Side-chain swaps in a nanobody against the FtsQ POTRA domain

The target was the POTRA domain of the cell division protein FtsQ from Caulobacter vibrioides. Its site combined charged helical surfaces with a largely hydrophobic loop. Every effect on binding described here, like every structure, was computed rather than measured.

Target sequence: FRLKTVHIRGASATAQADILKASGLYLDQPTLGMDLADVRDRVQGVGWVKDAKVVRMLPDTVLIAVEER

Starting nanobody: QVQLQESGGGLVQPGGSLRLSCIASGRTSSIAAIGWFRQVPGKERTFVSGIDWRSGSTYYVNSVKGRFTISRDRAKNTVYLQMNSLKPEDTAVYYCAAAEDTGLFAYWGQGTQVTVSS

Predicted starting complex, target first:
């Protein structure tokens, strides 16, 4: 299982790229071994993000849901 | 179309320092971020640090905060990783990677070995 898609919810289209850059996710990253807490911690470090939730959607997708401040 | 070349790896004692460089060439105008990842044998690559190419915002995995500093020289299309207070658990092959407009890292260098051992 390899990462192909990241879905981002709770942010505008222009803001989603900033979340993805902060996540450190890479194309074809193995999805079963991901440290989702580590990804969430980095996304929560983005200044306008109040809270983040990161969910593995096997086989190839990660969902990042954010709440804006 | 984006090509990346790492340098600066080597053998260092615990507590020592190294500075890695990543030079980007080719279609560099599409780069949105550059990051450093590391890989130990038998495991997948893991995120170490990243820098947003436009804003200069920096990101770090928790285990390296306060010890590693990422920076860029846009005129040279170069990103640096200053690694201080190195520990044996920092031993890995370090890769630089580039993300285009989507922000998902997709282009890779060849890697440079960093070994921290007494």
């Amino acid at each position: 299982f390899r990462l192909k898609t990241v879905h981002i919810r709770g942010a505008s289209a222009t803001a989603q790229a900033d979340i993805l850059k902060a996540s450190g996710l890479y194309l074809d990253q193995p999805t079963l071994g991901m440290d989702l807490a580590d990804v969430r911690d980095r996304v929560q470090g983005v200044g306008w993000v109040k809270d983040a939730k990161v969910v593995r959607m096997l086989p190839d997708t990660v969902l990042i849901a954010v709440e804006e401040r | 179309q984006v090509q990346l070349q790492e340098s600066g790896g080597g053998l260092v004692q615990p507590g020592g320092s190294l500075r890695l460089s990543c030079i980007a060439s080719g279609r560099t105008s599409s780069i949105a971020a550059i990051g450093w990842f590391r890989q130990v044998p038998g495991k997948e690559r893991t995120f170490v640090s990243g820098i947003d190419w436009r804003s200069g915002s920096t990101y770090y995995v928790n285990s390296v905060k306060g010890r590693f500093t990422i920076s860029r020289d846009r005129a040279k299309n170069t990103v640096y990783l200053q690694m201080n207070s190195l520990k044996p658990e920092d031993t890995a092959v370090y890769y630089c990677a580039a993300a285009e407009d989507t922000g998902l890292f997709a282009y890779w260098g060849q890697g440079t070995q960093v070994t921290v051992s007494s």

Residues are numbered sequentially along each chain, not by an antibody scheme. Initially, the nanobody's CDR3 residues L104, F105 and A106 lay along the target loop from G24 to L27, while framework residues F37, R45 and W108 surrounded target Y26. Nanobody A33 and D52 met K21 on a target helix. Each step altered the working design, the best nanobody up to that point.

The first step, D101Y, was predicted to boost binding and was kept. Tyrosine at this CDR3 position only grazed target A17, as aspartate had, although nanobody L104 gained a contact with target L3. The contacts at position 101 itself did not explain the gain.

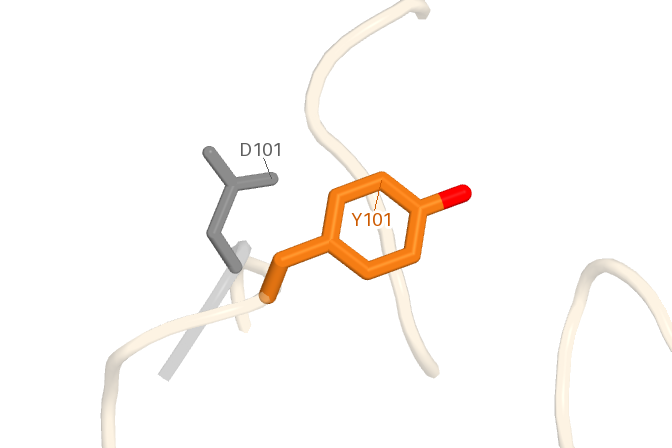
The D101Y swap, with the old side chain gray and the new one orange; target residues, blue in other close-ups, are too distant to appear. Dashes in these pictures mark polar contacts in a single prediction; the text counts only contacts that most of the models share.

With Y101I + F105H, computed binding went down sharply, and the pair was discarded. Nanobody F105 had rested against target G24 and Y26, its backbone hydrogen-bonded to those of L25 and L27. The variant could not be placed reliably. A more polar ring may suit that loop poorly, but neither swap was tested alone.

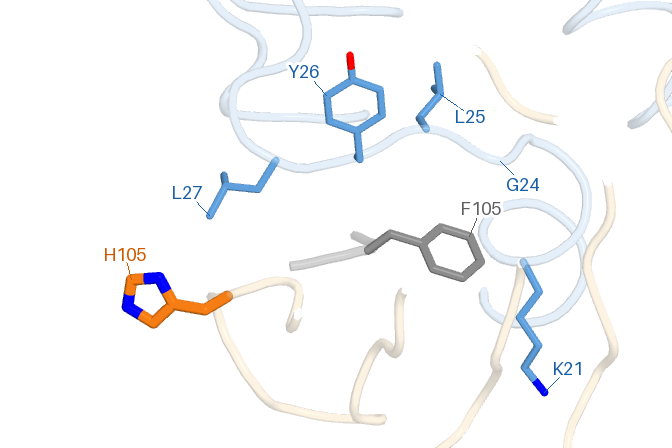
F105H overlaid on the earlier pose, with target K21 and G24 to L27.

A32S + T102S left computed binding about level and was not adopted. Before and after, CDR1 position 32 only brushed target K21 and CDR3 position 102 only brushed target L20.

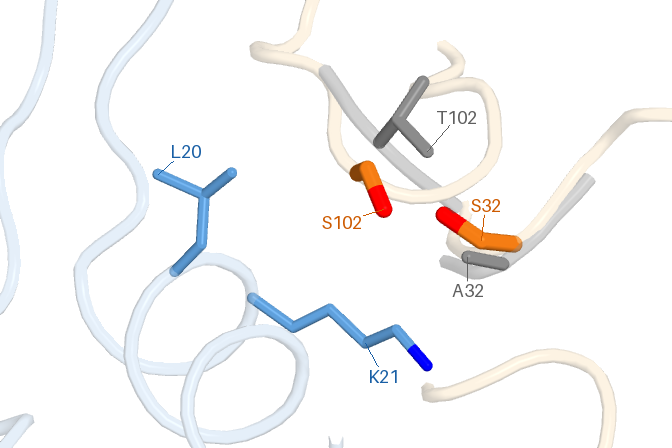
A32S + T102S beside target L20 and K21.

R54N made no appreciable difference to predicted binding, so arginine stayed. Neither side chain at this CDR2 position held a lasting contact with the target.

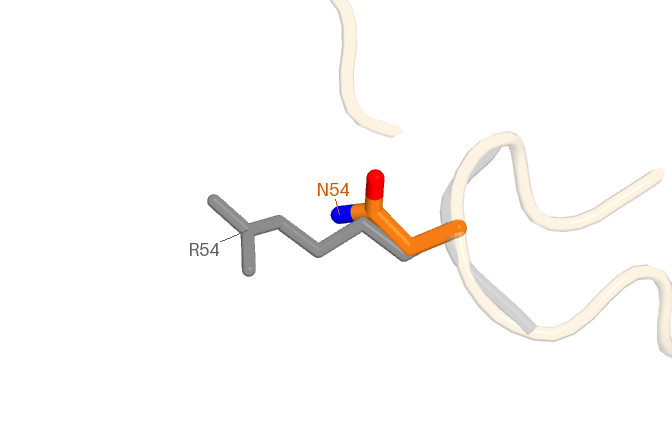
R54N, with no target residue near enough to draw.

A32G + T102S sent computed binding up and entered the working design. Contacts remained marginal, with G32 near target K21 and S102 near target A17 as well as L20. Since A32S + T102S had been neutral, the difference pointed to glycine, at least alongside S102. Its backbone freedom may have helped CDR1 settle, though the contacts showed no clear cause.

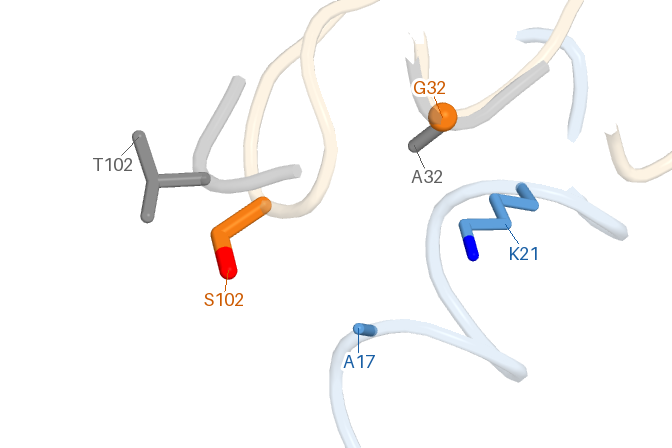
A32G + T102S beside target A17 and K21.

Y59I + G103W was predicted to diminish binding greatly and was dropped. In CDR2, Y59 had leaned on target A22, while G103 in CDR3 had scarcely reached target L20. No dependable pose emerged, so either the lost aromatic ring or the bulk replacing glycine could have been responsible.

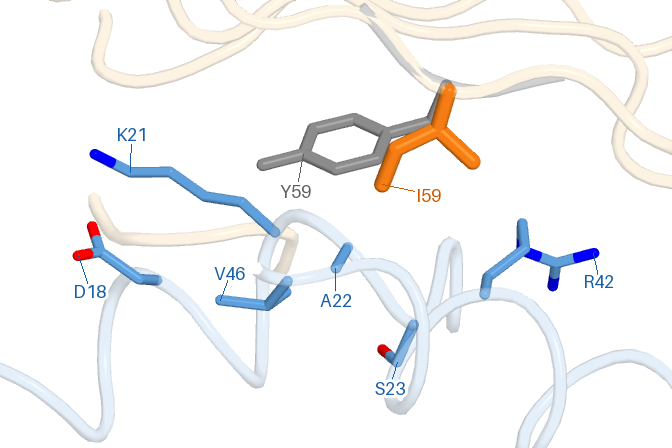
Y59I overlaid on the earlier pose, with target residues including K21, A22 and V46.

After Y59F + G103E, computed binding was essentially unchanged, and the working design stood. F59 preserved the packing against target A22, and E103 stayed at the fringe of target L20. This suggested that the hydroxyl of Y59 was dispensable and that position 103 did not strictly require glycine.

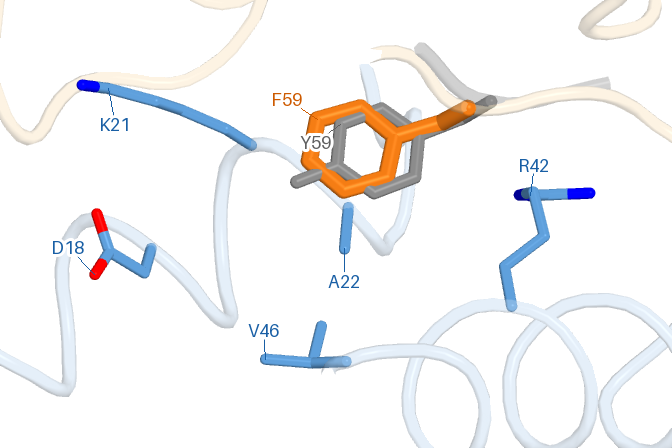
Y59F among target D18, K21, A22, R42 and V46.

With L104I + F105I, computed binding went far down, and the pair was rejected. Nanobody L104 had nestled among target L3, L20, L25, Y26 and L27, next to the backbone pairing made by F105. The variant's placement was uncertain. Because isoleucine is also hydrophobic but branches close to the backbone, shape probably mattered at one or both positions.

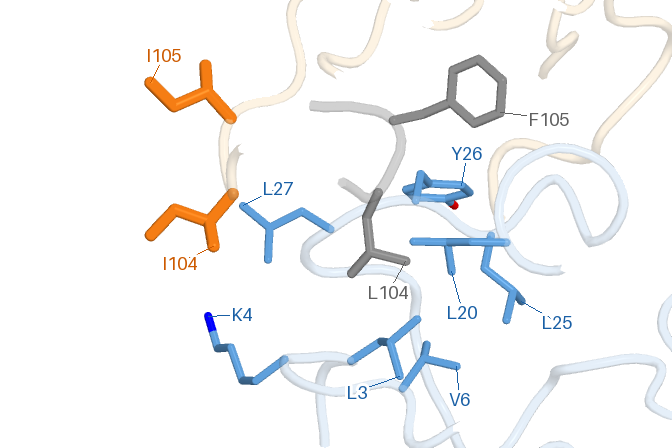
L104I + F105I overlaid on the earlier pose, with target residues including L3, L20 and L25 to L27.

Y101S had little effect on computed binding and was not carried forward. By now the tyrosine packed against target A17 and K21, whereas serine hardly reached them. That packing therefore seemed to contribute little.

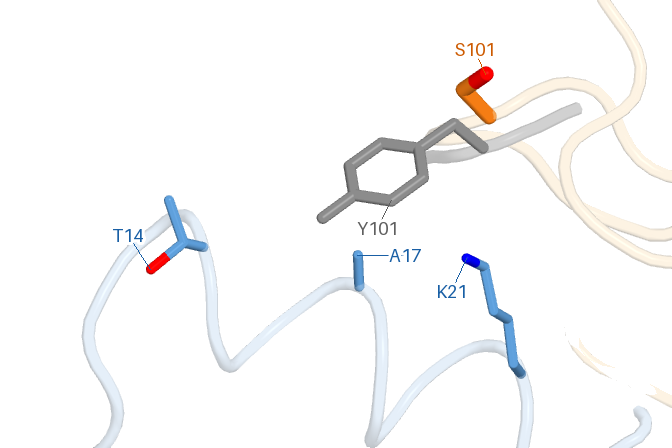
Y101S near target T14, A17 and K21.

R54N + Y101E was predicted to boost binding, and both swaps were retained. N54 remained clear of the target, while E101 exchanged the tyrosine's packing for a salt bridge to target K21, a lysine already paired with nanobody D52. As R54N alone had been neutral in an earlier design, the new charge pair was the likelier cause.

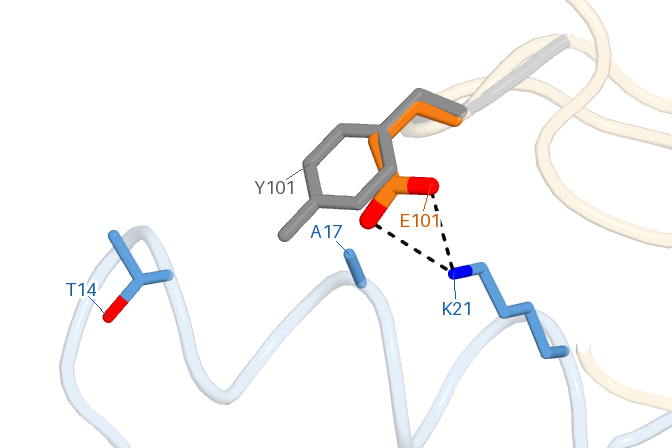
Y101E near target T14, A17 and K21.

S102Y + L104Y drove computed binding steeply down and was set aside. S102 had only skirted target A17 and L20, but L104 had occupied the target's leucine-rich patch. A larger, hydroxyl-bearing ring may not have fitted there, although without a trustworthy pose or separate swaps this remained a guess.

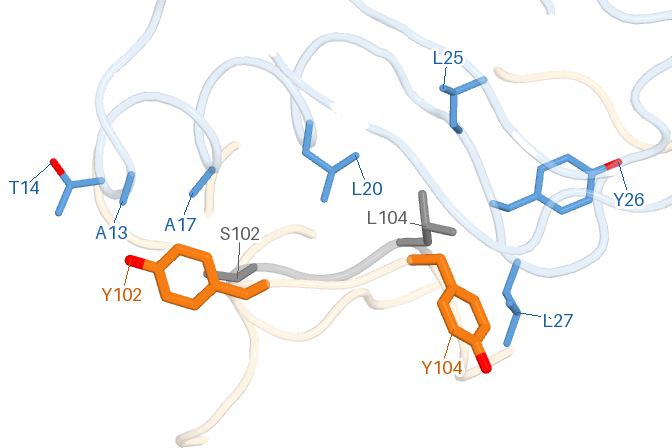
S102Y + L104Y overlaid on the earlier pose, with target residues including A17, L20 and L25 to L27.

For A33D + A106V, computed binding went down heavily, leaving the working design as it was. The nanobody's A33 had lain against target K21 and its A106 against target L27, and the variant found no convincing pose. An acid near lysine might seem attractive, but either alanine may have occupied a space too tight for its larger replacement.

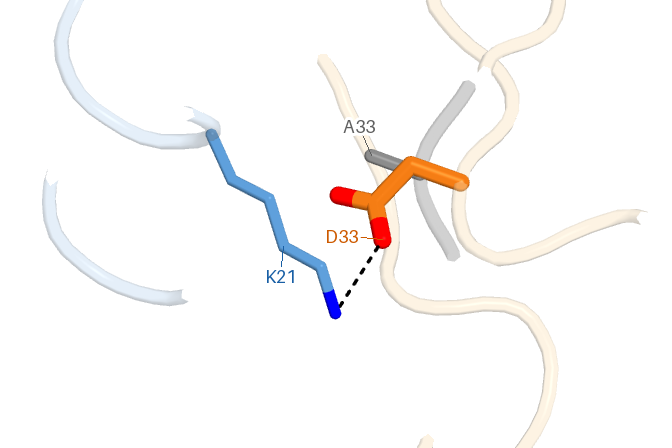
A33D beside target K21.

G32A + A106S was predicted to diminish binding and was not kept. A32 still grazed target K21 and S106 still met target L27, yet the salt bridge from nanobody E101 to K21 disappeared. The loss fitted the earlier advantage of glycine at 32, although a polar serine against leucine may also have cost something.

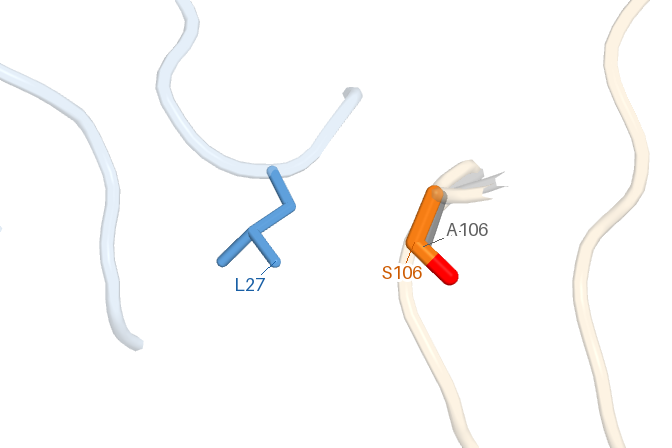
A106S beside target L27.

With D52L + S102T, computed binding went down by a wide margin, and neither swap survived. Leucine packed against target D18 and K21, removing the like-charge pairing of D52 with D18 but also its salt bridge to K21. T102 lightly touched target L20 and K21. Nanobody E101 lost its bridge too, and Y59 gave up target K21 while gaining V46. New contacts with that lysine, packing from nanobody A99 and a backbone hydrogen bond from E100, apparently could not replace the charge pairs.

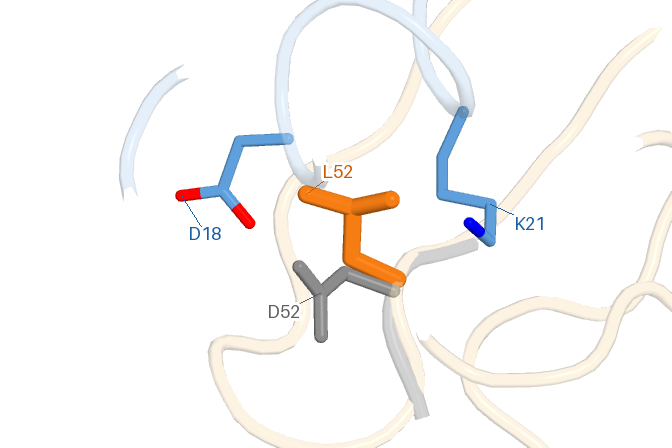
D52L beside target D18 and K21.

G103T + F105M brought computed binding far down and was not adopted. G103 had been at the edge of target L20 and F105 against the target loop, but the variant could not be positioned with confidence. Since position 103 had accepted glutamate, the missing aromatic ring was a plausible cause, though a branched threonine might also have strained CDR3.

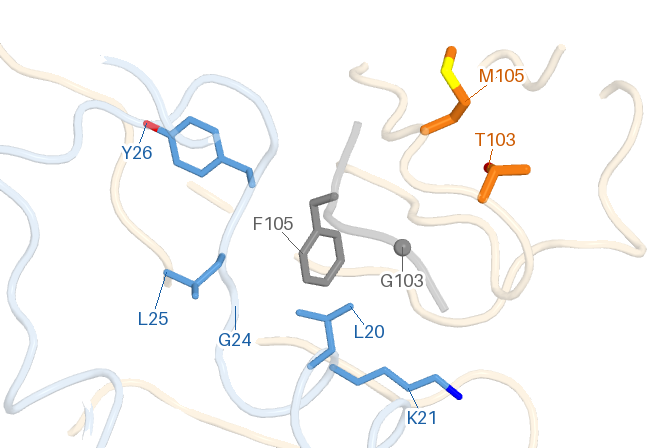
G103T + F105M overlaid on the earlier pose, with target L20, K21 and G24 to Y26.

G32W + D52Y was predicted to diminish binding severely and was discarded. W32 reached target A17 and K21, while Y52 lay against target D18 and K21 and hydrogen-bonded to the D18 backbone. Nanobody A99 added packing against K21, and E100 and E101 made backbone hydrogen bonds to it. The salt bridges from positions 52 and 101 were gone, however, again suggesting that extra contact was a poor substitute for complementary charge.

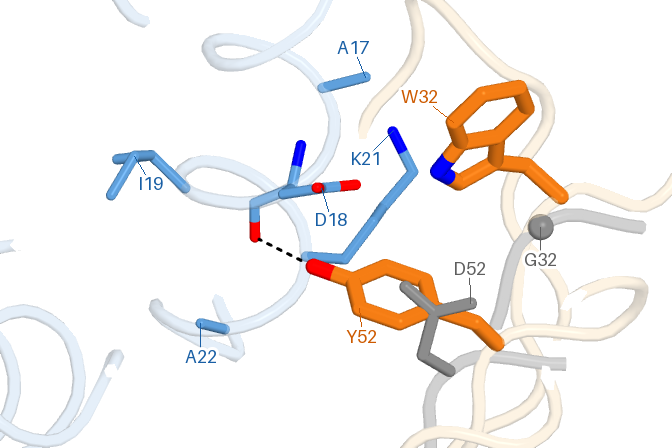
G32W + D52Y beside target residues including A17, D18 and K21.

After D52S + Y59H, computed binding went down, and the working design was unchanged. S52 hardly reached target K21 and could not form aspartate's salt bridge, while H59 kept target A22 but lost the tyrosine's contact with K21. Either swap may have loosened the hold on that lysine.

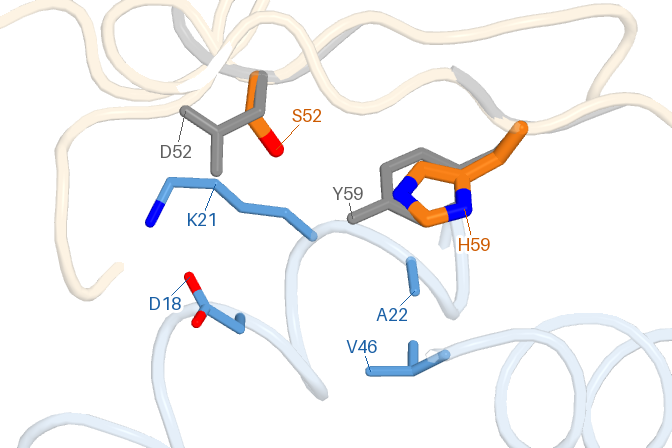
D52S + Y59H among target D18, K21, A22 and V46.

E101D + F105W was predicted to diminish binding and was left out. The shorter acid made a backbone hydrogen bond to target K21 in place of the salt bridge. W105 still covered target G24 and Y26, adding packing against K21 and a hydrogen bond to its backbone, but kept the backbone pairing only with L27. Nanobody Y59 gained a hydrogen bond to target D18 and L104 reached target V6, whereas R45 lost its hydrogen bond to target Y26 and D52 its packing against target K21. Shorter reach, a bulkier ring or both could have been responsible.

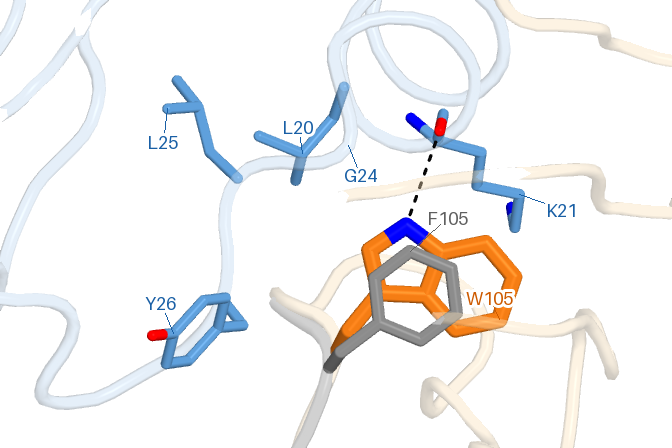
F105W beside target L20, K21 and G24 to Y26.

The best design overall came from the tenth step and differed from the start by A32G + R54N + D101E + T102S. Its computed binding was far above that of the starting nanobody, and its interface was modelled with confidence.

Final nanobody: QVQLQESGGGLVQPGGSLRLSCIASGRTSSIGAIGWFRQVPGKERTFVSGIDWNSGSTYYVNSVKGRFTISRDRAKNTVYLQMNSLKPEDTAVYYCAAAEESGLFAYWGQGTQVTVSS

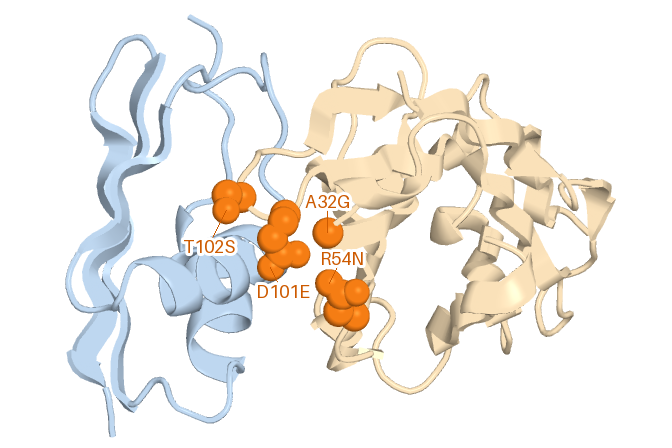
The final complex, with the target pale blue, the nanobody pale orange and the side chains that differ from the start as orange spheres.

The predictions favored a binder that met target K21 with two acids, aspartate at 52 and the longer glutamate at 101, and fitted the target loop with leucine at 104 and phenylalanine at 105, the latter paired by its backbone to target L25 and L27. They also favored glycine at 32, alanine at 33 and 106, and tyrosine or phenylalanine at 59. The unvaried framework completed the interface, with F37, R45 and W108 around target Y26, F47 against target G24 and R42, E44 bridging to target R2 and N62 bonding to target D41. Designs fared worse in the predictions when they lost the acid at 52, reshaped 104 or 105, or enlarged those alanines, although all such swaps came in pairs and their separate costs remained inferences.